# Redesigning a minibinder against a UspA domain-containing protein

The target is a UspA domain-containing protein from Patellogastropoda.

Target sequence: MATSTAVIALDLSEHSDHCFIWYAEHVHRQGNKVIGLHVPEYWGDVGRMMSPQRLHELWTETQENAKKLGEKYTALAAKHGIKDFQYISEDGKEPWHIIIDTSKEKKADFIVMGSRGMGTIRRTLVGSVSDGVVHHSHIPVLVVRDHKKHGKHE

Starting binder sequence: QDLFEAEDYGEASSIEAALRDDFPGWRIEFGRRDGILMAWDPDDDPEAVFFSRDPEDVRAFFRYYLERNQ

Computed backbone of the complex, before any changes:
């Protein structure tokens, strides 16, 4: 099989760690490219209502988190034998839309993401980032789940 | 009169059957109103679920996945 490109959605959660490691252990092949994509939290209209000092603090924290995430996943990629890894942080209001746009721009062959990164309520079909990606993607989406065993027959 | 829409029901059943023939033991489901296939290995832990609108994507991924994990 020729090389492929995966976009993997990343955040600060333990689910993101699990998702990335699971991809590396079960899907990744030598020669394949991995785009690690982080979409920082959007502060748009709320930011206009903050003091300049508070807004600066949030901006600084956002930049620090993006840098930490990039360093963390670059190291994790190397540890797991992913040699062609690019970390990207893209601002945007709606994470699923940014994930779809980036996958098109990078000509990705599939998208990988965790089903958690937020509380149980956020895992409903309505409103989850993975749900938005699944319904709007024109390429396959692999959703990695880590809280329920599905070893029993249904 | 049908489980989905008449056209979708017939096509969905044929697609699911063909995929199950290619990949016995895997779970294949067709989303009735959104047209999205869901596919997973029932013995996988944690469960990873593959979503696509195109059955050929499912075939390509499973061949890719099986080659990687043999």
């Amino acid at each position: 099989m020729a090389t492929s490109t995966a976009v993997i959605a990343l955040d600060l959660s333990e689910h993101s760690d699990h998702c990335f490691i699971w991809y590396a252990e079960h899907v990744h092949r030598q020669g394949n490219k991995v785009i690690g994509l982080h979409v920082p939290e959007y502060w748009g209209d709320v930011g206009r209502m903050m003091s300049p000092q508070r807004l600066h603090e949030l901006w600084t924290e956002t930049q620090e988190n993006a840098k930490k995430l990039g360093e963390k996943y670059t190291a994790l990629a190397a540890k797991h034998g992913i040699k062609d890894f690019q970390y990207i942080s893209e601002d945007g209001k709606e994470p699923w839309h940014i994930i779809i746009d980036t996958s098109k721009e990078k000509k990705a062959d599939f998208i990988v993401m965790g089903s958690r990164g937020m509380g149980t309520i956020r895992r409903t079909l309505v409103g989850s980032v993975s749900d938005g990606v699944v319904h709007h993607s024109h390429i396959p989406v692999l959703v990695v789940r880590d809280h329920k065993k599905h070893g029993k027959h249904e | 009169q049908d489980l989905f829409e008449a056209e979708d029901y017939g096509e969905a059943s044929s697609i699911e059957a063909a995929l199950r023939d290619d990949f016995p033991g895997w779970r294949i489901e067709f989303g009735r109103r959104d047209g999205i296939l869901m596919a997973w290995d029932p013995d996988d832990d944690p469960e990873a679920v593959f979503f696509s609108r195109d059955p050929e994507d499912v075939r390509a991924f499973f061949r890719y996945y099986l080659e990687r994990n043999q």

Every structure and every binding outcome below was computed, not measured in an experiment.

Round 1. Versus the template, at this point the starting design, the variant with glutamate in place of Ile36 (strand 2), tryptophan in place of Pro42 (a loop) and aspartate in place of Phe50 (strand 3) was predicted to bind far worse. Ile36 had lain against the target's Val134 and His135, and Phe50 against its Pro140 and Leu142; Pro42 had no steady contact. The variant's placement could not be predicted reliably, so its new contacts are unknown. Acidic side chains replacing two nonpolar ones probably contributed. The template was unchanged.

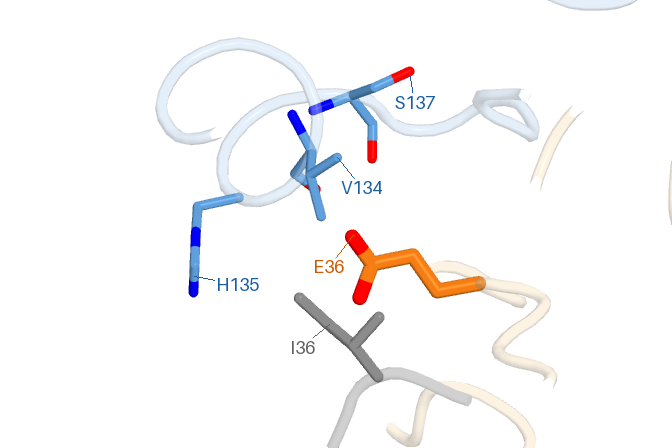
Glutamate (orange) in place of Ile36 (gray), laid onto the template's pose, with the target's Val134, His135 and Ser137 in blue. These views use one predicted model apiece and draw its polar contacts as dashes; a bond that most other predictions lack is treated as absent in the text.

Round 2. Assessed with alanine in place of Asp43 (a loop), methionine in place of Phe51 and alanine in place of Ser52 (both strand 3), the binder was predicted to perform like the template. Position 43 touched nothing steadily before or after. Met51 kept Phe51's contacts with the target's Val134 and Val143 and its backbone pairing with Val141, and added Leu125. Ala52 still rested on Pro140. Swapping one nonpolar side chain for another plausibly changed little. None of the mutations was carried forward.

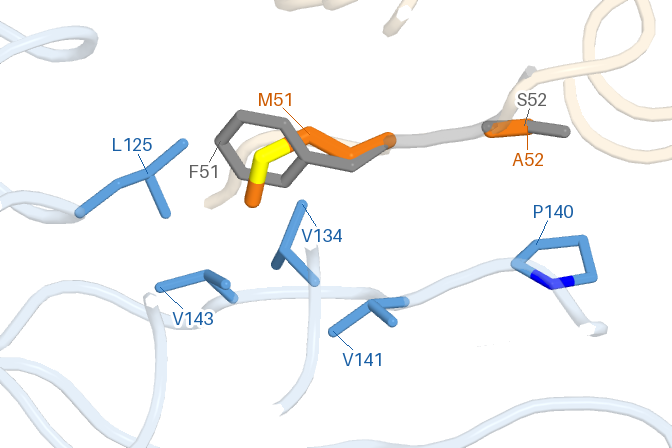
Methionine in place of Phe51 and alanine in place of Ser52, near the target's Leu125, Val134, Pro140, Val141 and Val143.

Round 3. According to the prediction, the variant with leucine in place of Phe50, tyrosine in place of Phe51 and alanine in place of Tyr64 (helix 2) bound the target better than the template. Leu50 kept contact with the target's Pro140 and Leu142. Tyr51 kept its neighbors, and its side chain gained a hydrogen bond to the backbone of Arg122. Ala64 gave up nearly all of Tyr64's contacts with Met1, Val27, Arg29 and Asn32. Elsewhere, the binder's Asp34 formed a salt bridge with the target's Arg123, which also took hydrogen bonds from the backbones of Glu29 and Ile36. The new polar contacts may have outweighed the loss at position 64, but the mutations were not tested apart. All three entered the template.

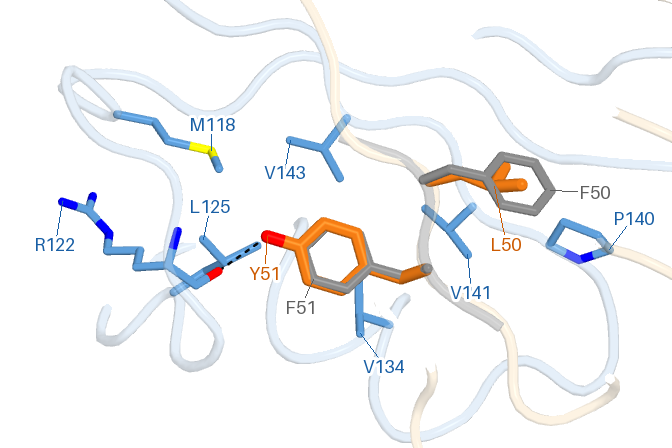
Tyrosine in place of Phe51 and leucine in place of Phe50, near the target's Met118, Arg122, Leu125, Val134, Pro140, Val141, Leu142 and Val143.

Round 4. Should the binder carry alanine in place of Gly31 (strand 1), lysine in place of Ala48 (strand 3), and tyrosine in place of Phe61 and phenylalanine in place of Tyr65 (both helix 2), its affinity was predicted to fall sharply. Lys48 kept the target's Val144 but lost Trp22 and Leu142; Tyr61 kept Leu142 but lost Val27 and Phe110. Phe65 held His26 and added Val27, while position 31 lost a faint touch on Arg123. The bonds to Arg123 from Glu29, Asp34 and Ile36 also disappeared. A charged lysine probably suits this nonpolar patch poorly. The template stood.

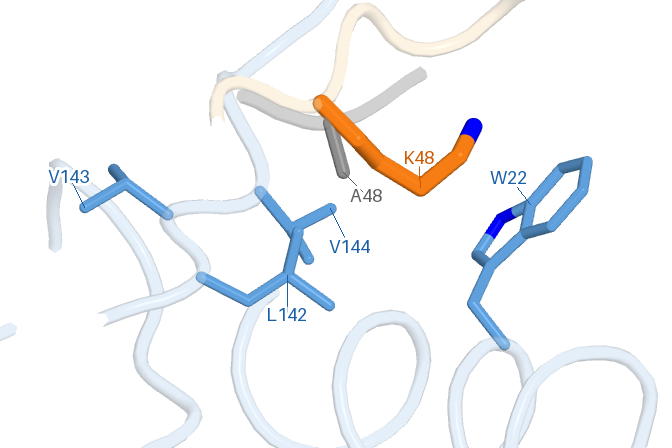
Lysine in place of Ala48, near the target's Trp22, Leu142, Val143 and Val144.

Round 5. Versus the template, the variant with alanine in place of Tyr51, leucine in place of Phe61 and arginine in place of Glu67 (helix 2) was predicted to bind worse. Ala51 kept the target's Val134 and the backbone pairing with Val141, but lost Val143 and the bond to Arg122. Leu61 reached only Phe110. Arg67 lost Glu67's salt bridge with the target's Arg29, as expected when like charges meet. The whole pose also shifted, so the loss cannot be assigned to one change. The template stayed the same.

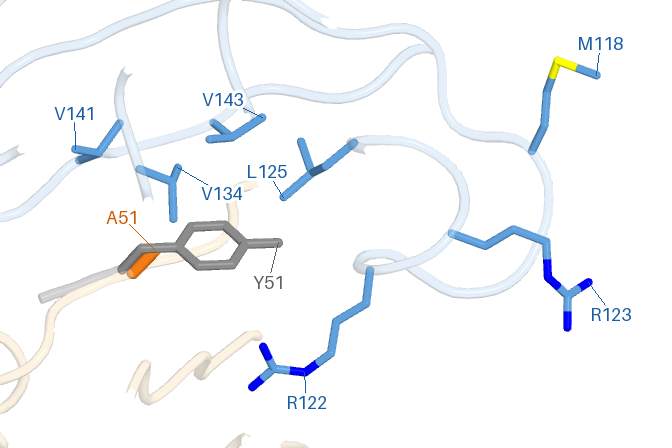
Alanine in place of Tyr51, near the target's Met118, Arg122, Arg123, Leu125, Val134, Val141 and Val143.

Round 6. Assessed with isoleucine in place of Phe30 (strand 1), proline in place of Ala48, leucine in place of Tyr51 and histidine in place of Arg68 (helix 2), the binder was predicted to underperform the template. Position 30 made only a faint contact either way. Pro48 kept the target's Trp22 but lost Leu142 and Val144. Leu51 kept its nonpolar neighbors but, having no polar group, lost the bond to Arg122. His68 kept a bond to the backbone of His28 but not Glu25. No mutation was kept.

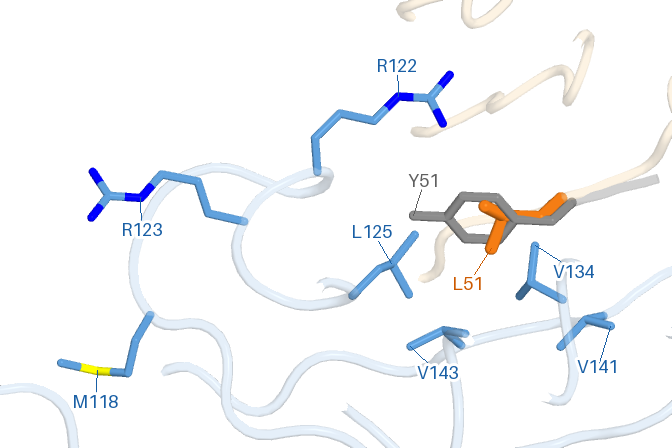
Leucine in place of Tyr51, near the target's Met118, Arg122, Arg123, Leu125, Val134, Val141 and Val143.

Round 7. According to the prediction, the variant with glutamate in place of Asp34 (a loop), glutamine in place of Leu50, valine in place of Phe61 and leucine in place of Asn69 (helix 2) bound the target far worse than the template. Asp34 had paired with the target's Arg123, Leu50 had touched Pro140 and Leu142, Phe61 had touched Val27, Phe110 and Leu142, and Asn69's side chain had bonded to the backbone of His26. No dependable pose emerged to show what replaced these contacts. Polar Gln50 and the smaller Val61 may both have weakened nonpolar packing. The template was retained.

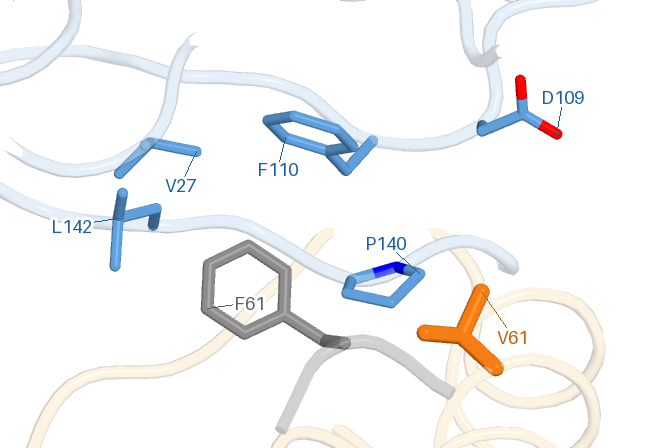
Valine in place of Phe61, laid onto the template's pose, near the target's Val27, Asp109, Phe110, Pro140 and Leu142.

Round 8. Should the binder carry phenylalanine in place of Trp40 (strand 2), glutamate in place of Tyr51 and serine in place of Asp57 (helix 2), its affinity was predicted to fall sharply. Phe40 exchanged the target's Ile121 for Trp22 and Leu142, and Ser57 still touched Pro140. Glu51 lost Val143 and the bond to Arg122, and the bonds to Arg123 vanished. A negative charge among valines is a likely contributor. The template did not change.

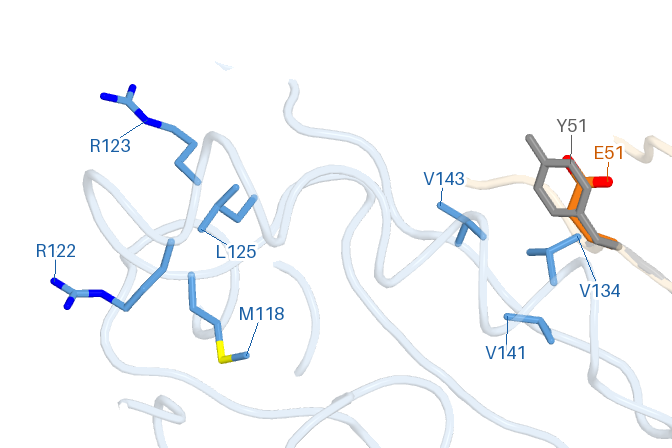
Glutamate in place of Tyr51, near the target's Met118, Arg122, Arg123, Leu125, Val134, Val141 and Val143.

Round 9. Versus the template, the variant with isoleucine in place of Met38 (strand 2), arginine in place of Glu47 (a loop), methionine in place of Phe61 and glutamine in place of Asn69 was predicted to bind far worse. Ile38 lost the target's Arg122 and Arg123, and Gln69 lost the backbone of His26. Met61 kept all of Phe61's neighbors. Arg47 kept its backbone pairing with Arg145 but lost Trp22, and its positive charge probably repelled that arginine. The pose shifted as well. Nothing was carried forward.

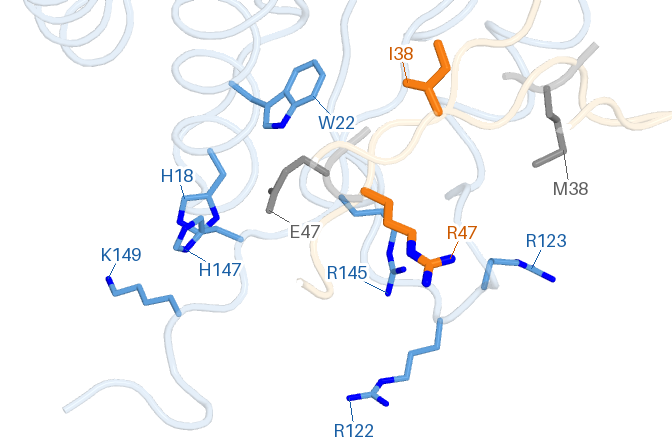
Arginine in place of Glu47 and isoleucine in place of Met38, near the target's His18, Trp22, Arg122, Arg123, Arg145, His147 and Lys149.

Round 10. Assessed with glutamine in place of Phe30, tyrosine in place of Met38, isoleucine in place of Glu67 and valine in place of Arg68, the binder was predicted to underperform the template. Gln30, Tyr38 and Ile67 all lacked steady contacts, so the salt bridge from position 67 to the target's Arg29 was gone. Val68 only grazed His26, where Arg68 had bonded to the backbones of Glu25 and His28. Nonpolar side chains cannot replace those polar links, a plausible part of the loss. The template remained.

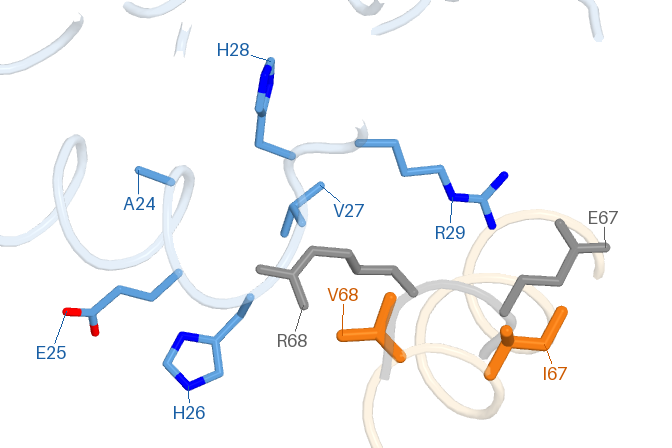
Valine in place of Arg68 and isoleucine in place of Glu67, near the target's Ala24, Glu25, His26, Val27, His28 and Arg29.

Round 11. According to the prediction, the variant with glutamine in place of Glu29 (strand 1), phenylalanine in place of Asp34, valine in place of Ile36 and lysine in place of Arg68 bound the target worse than the template. Gln29 lost its contact with the target's Arg123, and Phe34 met His135 instead of pairing with Arg123. Val36, a smaller side chain, only grazed Val134. Lys68 still bonded to backbone, at Ala24 and His28, so the loss more likely arose elsewhere. The template was kept.

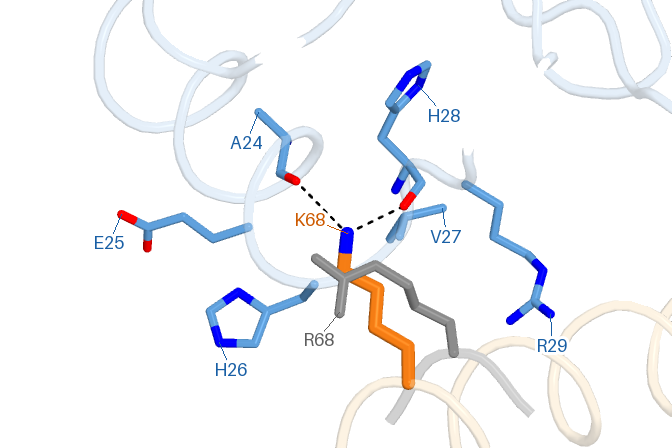
Lysine in place of Arg68, near the target's Ala24, Glu25, His26, Val27, His28 and Arg29.

Round 12. Should the binder carry tyrosine in place of Phe30, aspartate in place of Tyr51, tyrosine in place of Arg53 (a loop) and glutamine in place of Glu67, its affinity was predicted to fall sharply. In the template, Tyr51 sat against the target's Val134 and Val143, Arg53's side chain bonded to the backbone of His135, and Glu67 paired with Arg29. The variant's pose was too uncertain to read. Charged Asp51 in a nonpolar site is one likely cause. The mutations were dropped.

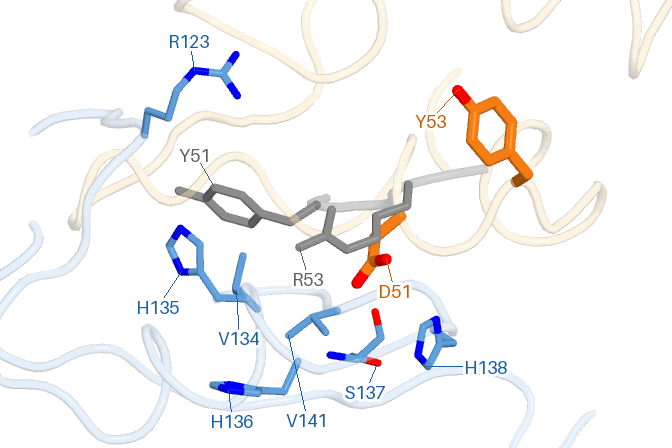
Aspartate in place of Tyr51 and tyrosine in place of Arg53, laid onto the template's pose, near the target's Arg123, Val134, His135, His136, Ser137, His138 and Val141.

Round 13. Versus the template, the variant with valine in place of Pro46 (a loop), glutamine in place of Leu50, tyrosine in place of Asp57 and lysine in place of Phe61 was predicted to bind far worse. Pro46 had made a backbone hydrogen bond to the target's Arg145, Leu50 and Asp57 had touched Pro140, and Phe61 had met Val27, Phe110 and Leu142. Again no believable placement was available for comparison. Polar Gln50 and charged Lys61 probably fit those nonpolar surroundings badly. The template held.

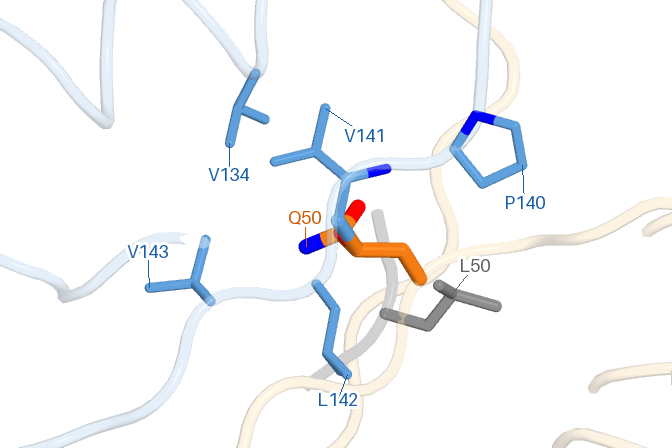
Glutamine in place of Leu50, near the target's Val134, Pro140, Val141, Leu142 and Val143.

Round 14. Assessed with lysine in place of Phe30, methionine in place of Leu50, leucine in place of Tyr51 and tryptophan in place of Ala64, the binder was predicted to underperform the template by a wide margin. Met50 lost the target's Leu142, and Leu51 lost the bond to Arg122. Trp64 gained Val27, Arg29 and Phe110, yet these additions did not rescue the design. The bonds to Arg123 were lost too; perhaps the bulky Trp64 disturbed the fit. The template was not altered.

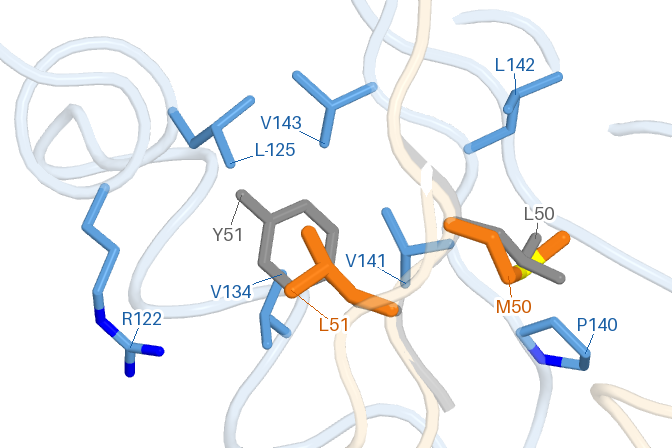
Leucine in place of Tyr51 and methionine in place of Leu50, near the target's Arg122, Leu125, Val134, Pro140, Val141, Leu142 and Val143.

Round 15. According to the prediction, the variant with histidine in place of Pro46, alanine in place of Leu50 and leucine in place of Ala64 bound the target far worse than the template. His46 contacted the target's Arg145 and gained a backbone bond to His147. Ala50 was left with slight touches on Val141 and Leu142, and Leu64 gained nothing beyond Ala64's faint contact with Arg29. The small Ala50 probably filled its site poorly. The template carried on unchanged.

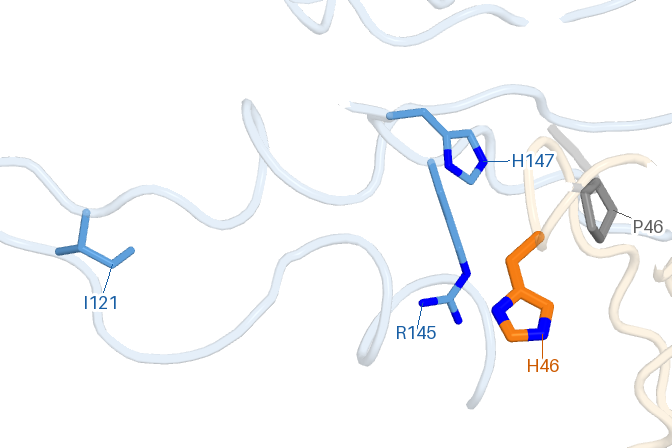
Histidine in place of Pro46, near the target's Ile121, Arg145 and His147.

Round 16. Should the binder carry arginine in place of Glu29, alanine in place of Ile36 and aspartate in place of Ala48, its affinity was predicted to fall sharply. Ile36 had covered the target's Val134 and His135, and Ala48 had met Trp22, Leu142 and Val144. The variant gave no pose firm enough to interpret. Less nonpolar surface at 36 and a charge at 48 are both plausible causes. The template was left alone.

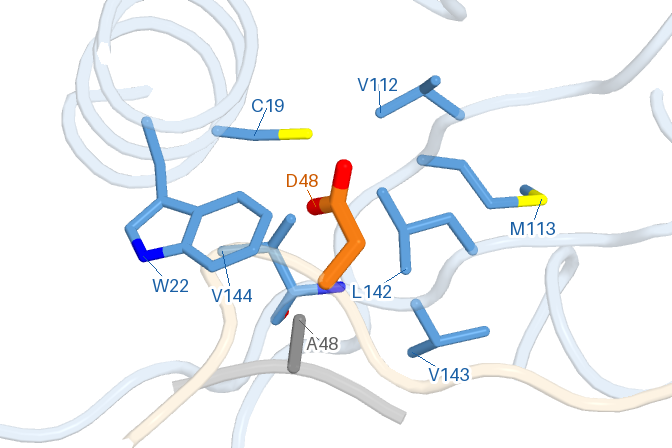
Aspartate in place of Ala48, laid onto the template's pose, near the target's Cys19, Trp22, Val112, Met113, Leu142, Val143 and Val144.

Round 17. Versus the template, the variant with tyrosine in place of Glu29, glutamate in place of Asp34 and leucine in place of Tyr51 was predicted to bind worse. Tyr29 had no steady contact, and Glu34 grazed the target's His135 rather than pairing with Arg123. Leu51 kept Val134, Val143 and the backbone pairing with Val141, but not the bond to Arg122. Lost polar contacts may explain the result. The template stayed in place.

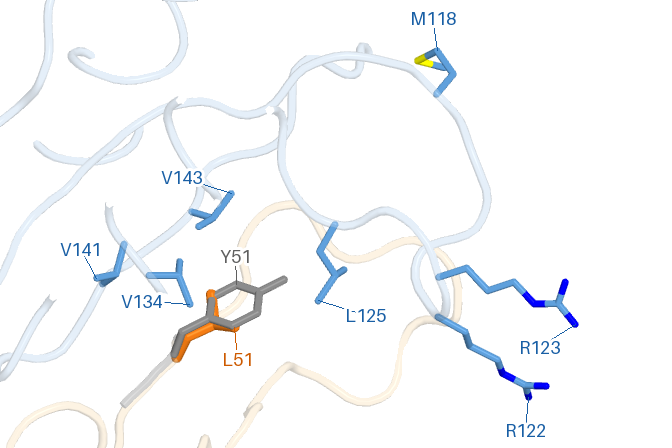
Leucine in place of Tyr51, near the target's Met118, Arg122, Arg123, Leu125, Val134, Val141 and Val143.

Round 18. Assessed with leucine in place of Ile36, tyrosine in place of Leu50 and phenylalanine in place of Tyr51, the binder was predicted to underperform the template. Leu36 kept the target's Val134 but lost His135. Tyr50 kept Pro140 and Leu142. Phe51 gained Met118 and Leu125 but, without a hydroxyl, lost the bond to Arg122. Fewer polar links may have mattered more than the added packing. No change was adopted.

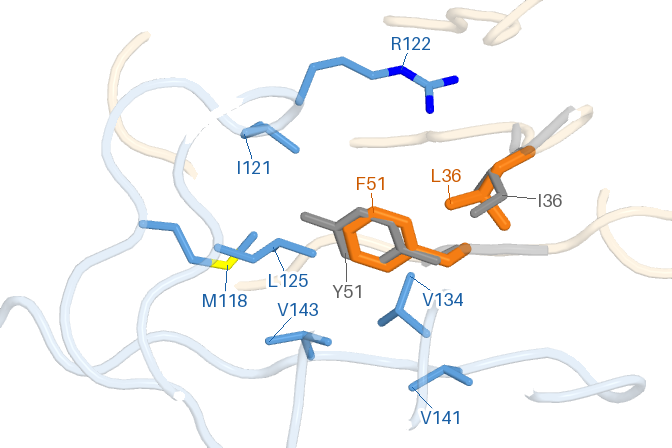
Phenylalanine in place of Tyr51 and leucine in place of Ile36, near the target's Met118, Ile121, Arg122, Leu125, Val134, Val141 and Val143.

Round 19. According to the prediction, the variant with arginine in place of Ala17 and glutamate in place of Asp22 (both helix 1), isoleucine in place of Ala48 and lysine in place of Arg68 bound the target better than the template. Positions 17 and 22 had no steady contact before or after. Ile48 kept the target's Trp22, Leu142 and Val144, and Lys68 kept its bonds to the backbones of Glu25 and His28 while moving from Arg29 to His26. Tyr51 lost its bond to Arg122. Ile48's larger nonpolar surface may have helped, though no variant isolated it. All four mutations joined the template.

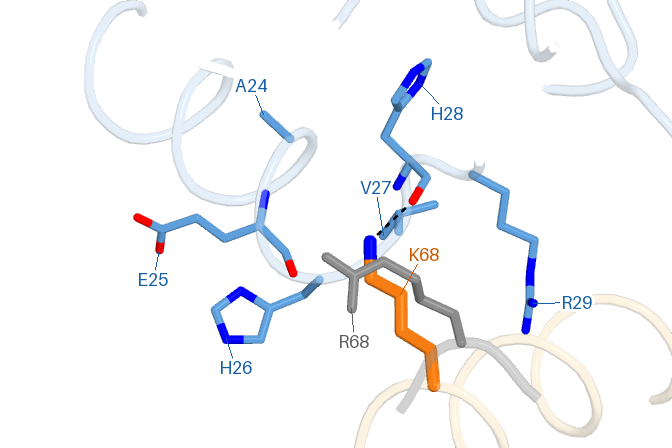
Lysine in place of Arg68, near the target's Ala24, Glu25, His26, Val27, His28 and Arg29.

The round 19 variant was the best design overall, predicted to bind far better than the starting one.

Final binder sequence: QDLFEAEDYGEASSIERALRDEFPGWRIEFGRRDGILMAWDPDDDPEIVLYSRDPEDVRAFFRAYLEKNQ

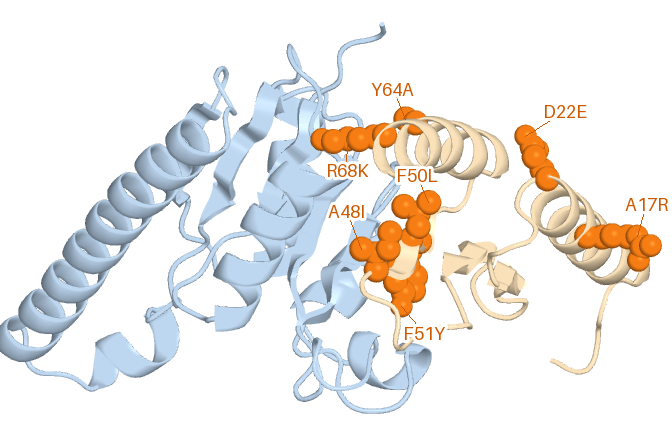
The whole final complex, with the target in pale blue, the binder in pale orange and the side chains that differ from the start as orange spheres.

**What this target wants from a binder**

The mutations were always tested in groups, so these lessons are tendencies. At the center, the predictions favor nonpolar strand residues. Position 48 faces the target's Trp22, Leu142 and Val144; isoleucine appeared in a better design, while lysine, aspartate and proline appeared in worse ones. Position 50 favors leucine, and position 36 isoleucine. Position 51 favors tyrosine against Val134 and Val143; acidic residues there accompanied large losses. Its bond to Arg122 is not essential, since the final design lacks it.

On helix 2, phenylalanine at 61 was never improved upon. Alanine at 64 was favored over the larger side chains tried. The helix's end wants polar partners: glutamate at 67 to pair with the target's Arg29, asparagine at 69 for the backbone of His26, and a long basic residue at 68 for the backbones of Glu25 and His28. Lysine at 68 appeared in both a worse and a better design, so its own effect is unsettled.

The predictions advise against charge in the nonpolar center, positive charge beside Arg29 or Arg145, and added bulk at 64 for its own sake.